Our target is a peroxiredoxin family protein from Chloracidobacterium: MVQKVQKQGDPVEFLLPTPNGSPLDAEQLRGKAVLLCFTAHGSPLMRLLLRQMNTIADNHPQVTLCLVLTNSTQPRDRDFISDADLKTWRDQLHLTYPVARDPRGNLLFQRLNLSVIPSFVLLRKDGTVAVKREGLDLTTTLAEQMRADLLRVVQPD

Our starting design is an 86-residue minibinder: LTPKEEKAVDTMVEVILKKIKAGEINDPDDFNAELAKHPFSDEVKQAIKDKLANGGKPIVVRYKDGILIVKPEDGKFKIVYRLLPN

Backbone model:
């Protein structure tokens, strides 16, 4: 299948599997400002990412956070993680936000023209993209870098 | 810088990259705190930052089945990870 490129200004559509069976559905997130945080289990940047997400959760409680893992669901792949192991990992970390899957980036990550992890997509309440960012920084928190955008997306229309 | 200071800069850059891989540098305060553990002069601290900037070229470090990339960007140090193909 040719991967569809996300049109600028259009609401982002997705239905991402989760390890619990209930998918992360773009339509159910409409009306909320959403930060999608893409990563992979096994990334050396995971602890850095989770610290940054926790700061955003504390400082911007009106923004809905979602962690999206690009790990493969095929056991032969180098980046494979099973749903059972993913649930154990999520529970051990006591994450307060949903964890969804985008195996090999095929459902959403590539369509958003992302290529590295971690990456971040901030969605407005209408589901359009407000900001895309790739990577983290050693000297500036993600919350500081995105402060104006995080405040803007939660404003009343 | 003296040769001893230059060696300390190289060593500290390696320590920083190793600690990023180990998850021991988890926010900007951790980065600054790591430098503060040592009696480094301001010149040595700046040299460490200059070495991390790597003349504008990314630093690429292998980690497991992927690569950790540290690259300078507008006075900051962007960090990304890319899984290598099988």
């Amino acid at each position: 299948m040719v991967q569809k490129v996300q049109k600028q200004g259009d609401p982002v559509e997705f239905l991402l599997p989760t390890p619990n069976g209930s998918p992360l559905d773009a339509e159910q997130l409409r009306g909320k400002a959403v930060l999608l945080c893409f990563t992979a289990h096994g990334s050396p940047l995971m602890r850095l990412l989770l610290r940054q997400m926790n700061t955003i959760a504390d400082n911007h409680p009106q923004v809905t956070l979602c962690l999206v893992l690009t790990n493969s669901t095929q056991p032969r792949d180098r980046d494979f993680i099973s749903d059972a192991d993913l649930k154990t990992w999520r529970d051990q970390l006591h994450l307060t936000y949903p964890v969804a899957r985008d195996p090999r980036g095929n459902l959403l990550f590539q369509r958003l023209n992302l290529s590295v992890i971690p990456s971040f997509v901030l969605l407005r309440k209408d589901g359009t993209v407000a900001v895309k960012r790739e990577g983290l920084d050693l000297t500036t928190t993600l919350a500081e870098q995105m402060r104006a955008d995080l405040l803007r997306v939660v404003q009343p229309d | 810088l003296t040769p001893k200071e230059e060696k300390a800069v190289d060593t500290m850059v390696e320590v920083i990259l190793k600690k990023i891989k180990a998850g021991e540098i988890n926010d900007p305060d951790d980065f600054n705190a790591e430098l503060a553990k040592h009696p480094f002069s301001d010149e040595v601290k700046q040299a460490i930052k200059d070495k991390l900037a790597n003349g504008g070229k990314p630093i690429v470090v292998r980690y497991k089945d992927g690569i950790l990339i540290v690259k300078p960007e507008d006075g900051k140090f962007k960090i990304v990870y890319r899984l290598l193909p099988n």

The site is mostly loops. The target offers nonpolar side chains at Pro44, Leu45, Leu48, Val116 and Ile117, a mixed stretch from Glu134 to Thr141, and charges at Arg47, Arg51, Asp77, Arg78 and Asp79. Every structure here is computer-generated, and every effect on binding is predicted from those structures rather than measured. The starting design has no reliable placement on the target.

We begin by changing the binder's Ile25 to Ala, Ile79 to Val and Leu83 to Arg. The modelled interface improves, and this design becomes the running best. The binder now settles into place. Val79, on its third strand, rests against the target's Leu45 and Leu138 and hydrogen-bonds to Leu136, backbone to backbone. Arg83 forms a salt bridge with target Asp79, while Ala25, in a loop, grazes target Leu48. The changes arrive together, so none can take the credit alone.

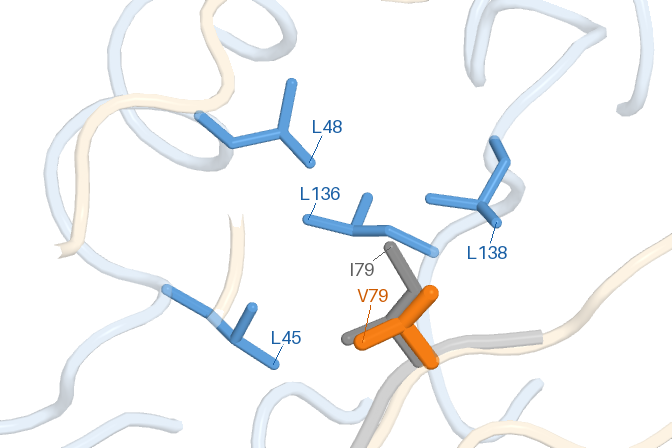
Ile79 to Val, with the old side chain gray, the new one orange, and target Leu45, Leu48, Leu136 and Leu138 blue. Throughout, dashed lines are the polar contacts of just the one model drawn; the text goes by what most predictions agree on, which may be fewer bonds.

Next, Lys76 to Asn is predicted to be very harmful, and we keep lysine. On the third strand it lies against target Asp137; with asparagine, the binder's placement becomes uncertain. A long, positive side chain plausibly suits that acidic neighbor better than a short, neutral one.

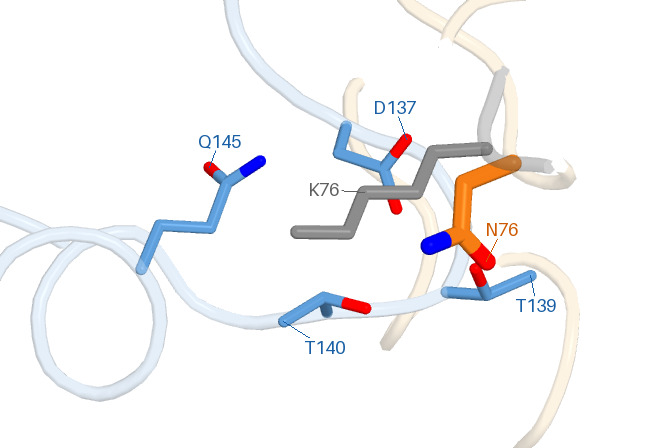
Lys76 to Asn, overlaid on the earlier pose, with target Asp137, Thr139, Thr140 and Gln145.

What about Val79 to Asp? Computed binding goes down sharply, so valine stays. The binder no longer finds a definite position, probably because a carboxylate between target Leu45 and Leu138 would give up water without gaining a charged partner.

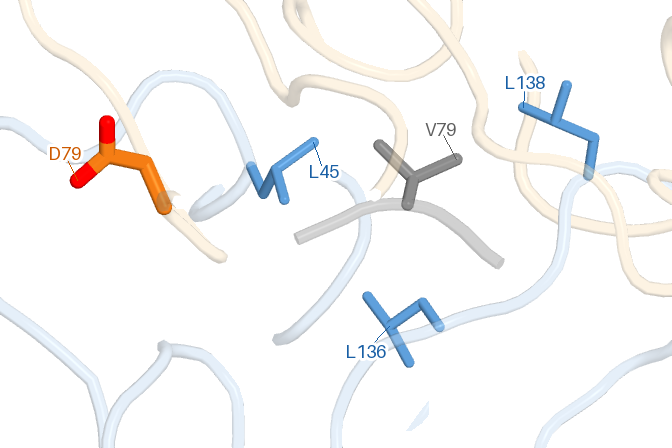
Val79 to Asp, overlaid on the earlier pose, with target Leu45, Leu136 and Leu138.

Changing Tyr63 to Met is predicted to stabilize the complex, and we carry it forward. Either residue, on the first strand, meets target Pro44. Elsewhere, the binder's Asp65 gains a salt bridge with target Arg78, and Val79 now also presses against target Leu136. Perhaps flexible methionine lets the surfaces settle together more easily than a rigid ring does.

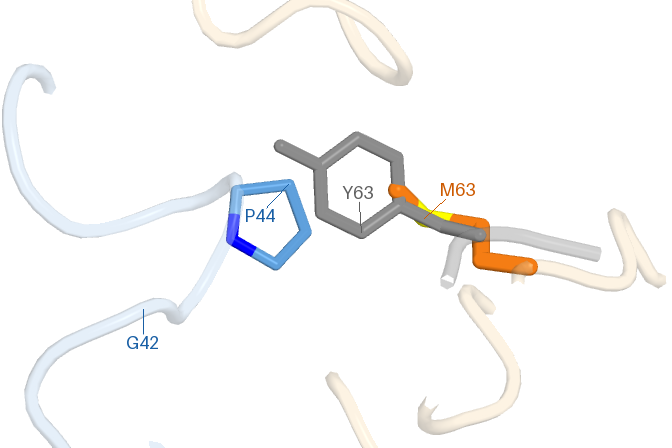
Tyr63 to Met, beside target Gly42 and Pro44.

With Gly23 to Ala, the modelled interaction gets much weaker, and we retain glycine. This loop residue only brushes target Pro44 and Arg47, yet adding a methyl group leaves no dependable docking. The loop may need a backbone shape that glycine adopts more readily.

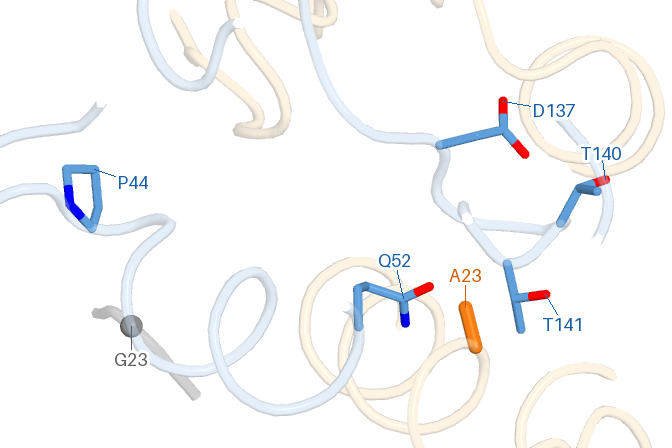
Gly23 to Ala, overlaid on the earlier pose, with target Pro44, Gln52 and Asp137.

Now take Met63 to Tyr, Arg82 to Lys and Arg83 to Leu. The modelled interface deteriorates, so the running best stands. There, Arg83 lies against target Ala40, Thr70 and Ile117, hydrogen-bonds to Thr70 and pairs with the target's Asp79. Leucine cannot supply those polar bonds and hardly reaches the surface. Lys82 also makes lighter contact with target Val116 than arginine does. New contacts elsewhere apparently fail to compensate, though we cannot divide the blame among the changes.

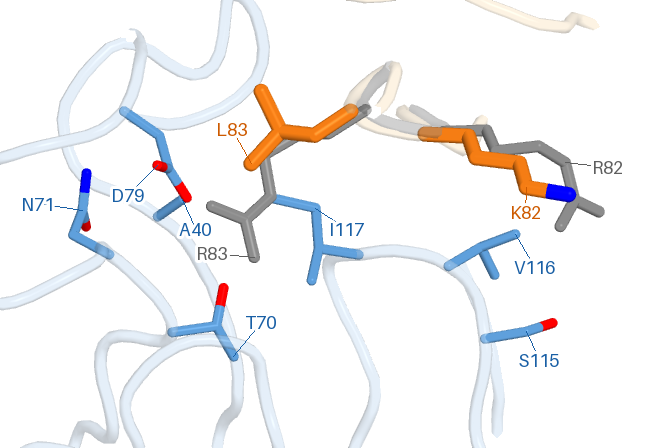
Arg83 to Leu and Arg82 to Lys, with target Ala40, Thr70, Asp79 and Val116.

Pairing Glu5 to Gln with Phe40 to Tyr is predicted to be helpful, and both join the running best. Neither position, in the first helix and a loop respectively, holds a steady contact with the target before or after. The binder's Pro28 does gain contact with target Leu48, but the contacts don't explain how these changes help.

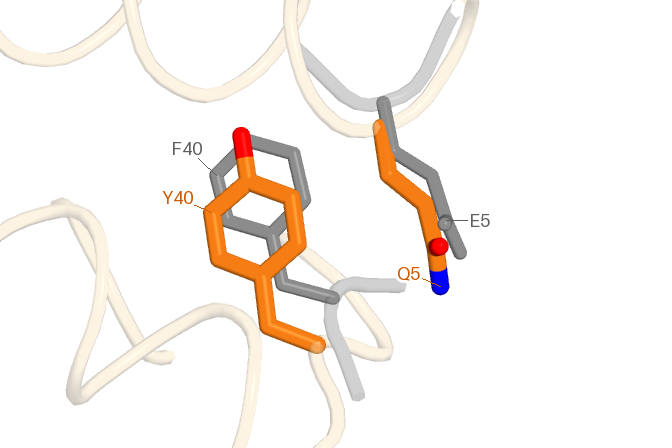
Glu5 to Gln and Phe40 to Tyr, with no target residue near enough to draw.

On the third strand, we change Phe77 to Leu. Computed binding goes down, and phenylalanine stays. Leucine preserves the backbone hydrogen bonds to target Asp137 and Leu138, and still leans on Leu138. Farther away, however, the binder's Ala25 and Pro28 lose their hold on target Leu48, and Asn26 leaves target Arg47, while other contacts form. The larger ring may set how that part of the binder sits.

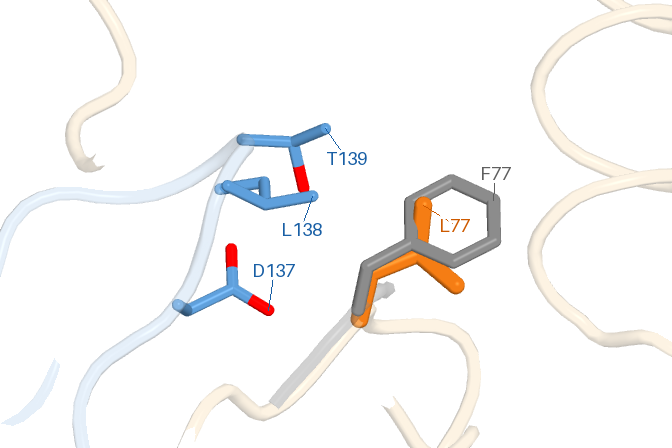
Phe77 to Leu, against target Asp137, Leu138 and Thr139.

In the second helix, Phe31 to Leu is predicted to be harmless but no real gain, so we don't adopt it. Both residues touch target Thr139. Leucine adds a backbone hydrogen bond with target Leu138, while Pro28 loses contact with target Leu48, Thr139 and Thr140. These effects may roughly cancel.

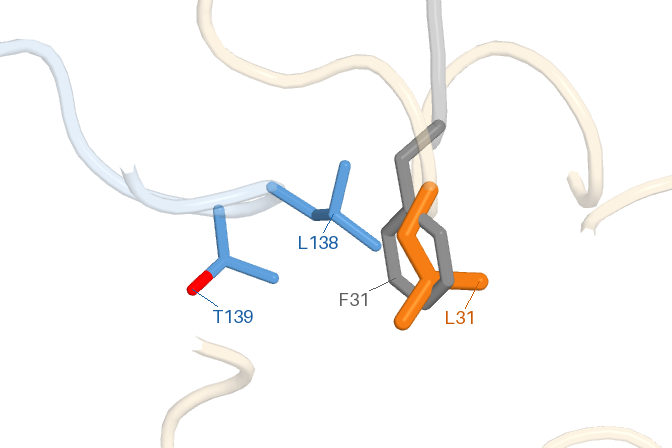
Phe31 to Leu, beside target Leu138 and Thr139.

Suppose we change Phe77 to Arg. This is predicted to destabilize the complex severely, and we set it aside. The strand's backbone bonds survive, but the side chain no longer nestles against target Leu138, and Ala25 and Pro28 again lose target Leu48. Leucine keeps that Leu138 contact and costs less, which suggests that position 77 needs nonpolar bulk.

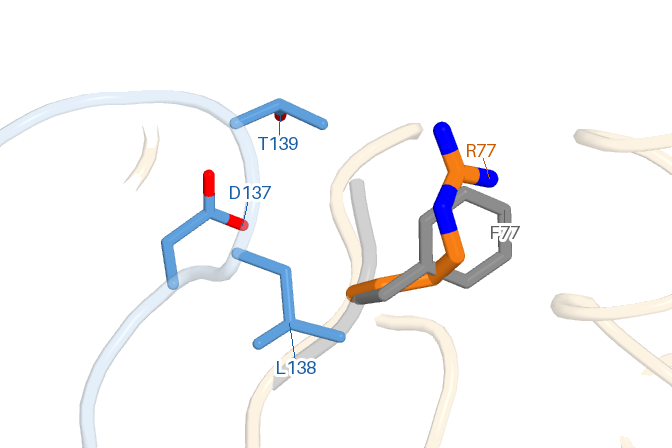
Phe77 to Arg, with target Asp137, Leu138 and Thr139.

The next design combines Ala25 to His, Pro28 to Ser and Tyr81 to Ile. The modelled interface deteriorates badly, and none is kept. In the running best, Ala25 shares a backbone hydrogen bond with target Leu48, and Pro28 fits among target Leu48, Gln52 and Thr139 to Thr141. Tyr81 covers target Ser43, Pro44 and Ile117, bonding to the backbone of Ile117. With all three replaced, no clear arrangement emerges, and any of them could be responsible.

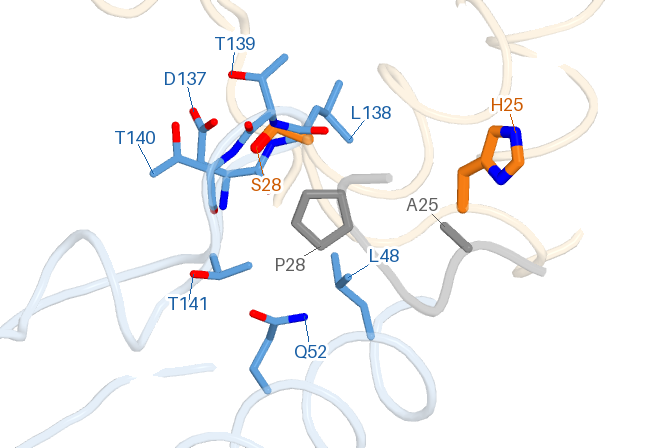
Pro28 to Ser and Ala25 to His, overlaid on the earlier pose, with target Leu48, Gln52 and Thr139 to Thr141.

In the first helix, we change Ile20 to Leu. The modelled interaction gets stronger, giving a new running best. Both isomers sit against target Leu138, so the contacts offer no clear explanation. Moving the side chain's branch outward may improve the fit, and leucine generally favors helices more.

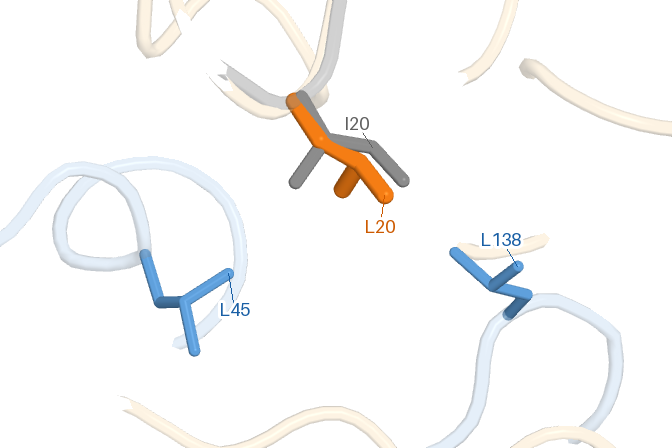
Ile20 to Leu, near target Leu45 and Leu138.

From there we try Leu20 to Met, Leu68 to Phe and Phe77 to Leu. Computed binding goes down steeply, and we discard the set. Positions 20 and 77 still meet target Leu138, and position 68, on the second strand, still meets target Leu45. But Ala25 loses its backbone bond and Pro28 leaves target Gln52. Leu77 is already unfavorable alone, and the other changes may add crowding.

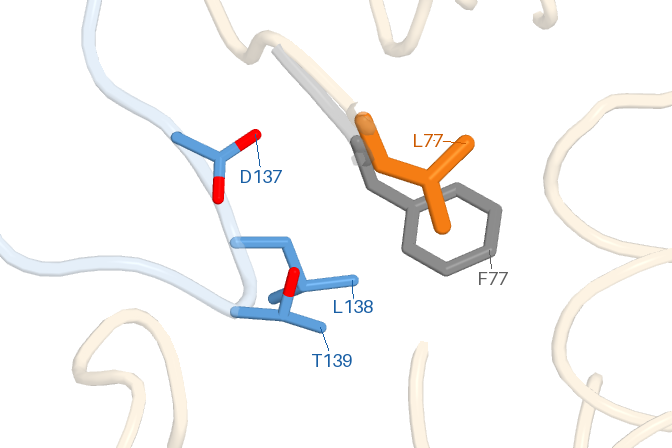
Phe77 to Leu in this design, with target Asp137, Leu138 and Thr139.

Combining Phe31 to Met with Phe77 to Leu is predicted to be harmful, so both rings remain. Met31 only skims target Leu138 and Thr139, whereas phenylalanine rests on Thr139. Leu77 now reaches that threonine, but Ala25 again loses its bond to target Leu48, as in the other Leu77 designs.

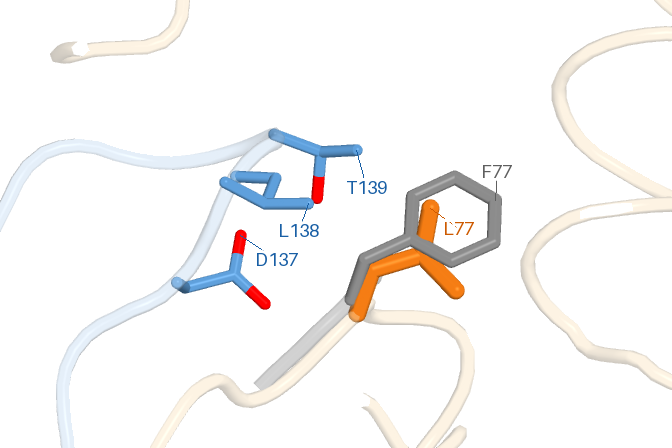
Phe77 to Leu, shown beside target Asp137, Leu138 and Thr139.

Now consider Lys76 to Leu. The modelled interaction gets weaker, and lysine is retained. Leucine still touches target Asp137 but offers it no opposite charge. It fares better than asparagine does, so both nonpolar reach and positive charge may contribute here.

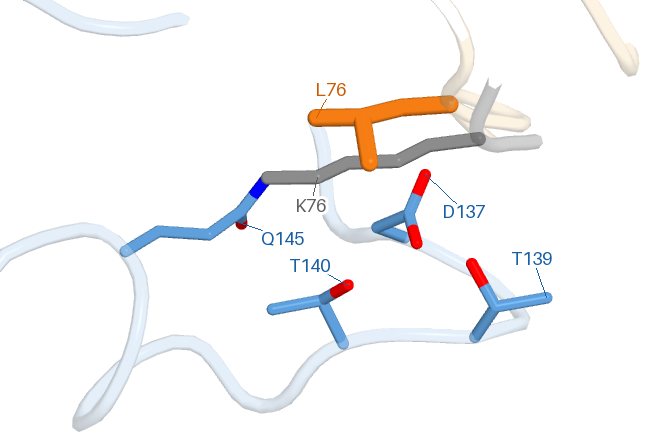
Lys76 to Leu, with target Asp137, Thr139, Thr140 and Gln145.

Another design makes the changes Leu20 to Glu, Pro28 to Lys and Val79 to Ile. Together they are predicted to destabilize the complex greatly, and we drop them. The binder cannot be placed with any certainty. Charges replace nonpolar residues facing target Leu138 and Leu48, and isoleucine adds bulk among target Leu45, Leu136 and Leu138. Each is a plausible cause, but none is isolated.

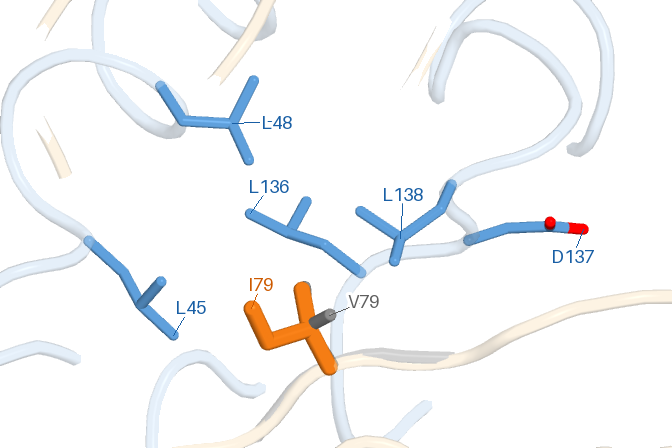
Val79 to Ile, overlaid on the earlier pose, with target Leu45, Leu136 and Leu138.

With Phe77 to Tyr and Leu84 to Asp, computed binding goes down, leaving the running best unchanged. Tyrosine keeps phenylalanine's contacts and adds target Thr139, while loop position 84 only grazes target Arg78 either way. The contacts don't account for the decline, and either change could cause it.

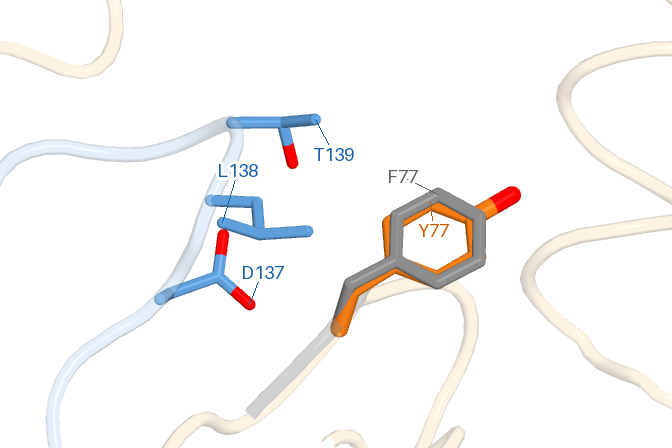
Phe77 to Tyr, with target Asp137, Leu138 and Thr139.

The best design overall carries Gln5, Leu20, Ala25, Tyr40, Met63, Val79 and Arg83. Its modelled interface is well defined, and its predicted binding is far better than that of the starting design.

Here is its sequence: LTPKQEKAVDTMVEVILKKLKAGEANDPDDFNAELAKHPYSDEVKQAIKDKLANGGKPIVVRMKDGILIVKPEDGKFKVVYRRLPN

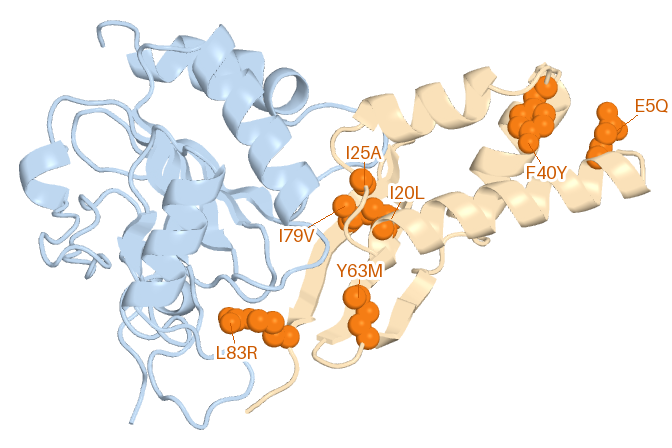
The final complex, with the target pale blue, the binder pale orange, and side chains that differ from the start as orange spheres.

So what does this target want? The predictions favor a binder strand whose backbone hydrogen-bonds to the target's loops, with Phe77 at Asp137 and Leu138, Val79 at Leu136, and Tyr81 at Ile117. Its side chains supply a nonpolar ring at 77, a compact hydrophobic group at 79 and an aromatic ring at 81, although 81 is never changed alone. Long, positive residues flank them, Lys76 facing target Asp137 and Arg83 facing target Thr70 and Asp79.

Around that strand, the predictions favor Leu20 against target Leu138, Met63 against target Pro44, and glycine at 23. The best design also holds target Leu48 with small Ala25 and rigid Pro28, while position 31 accepts phenylalanine or leucine. The predictions argue against putting charge among the target's leucines, shrinking Phe77, removing the charge at 76 or enlarging Gly23.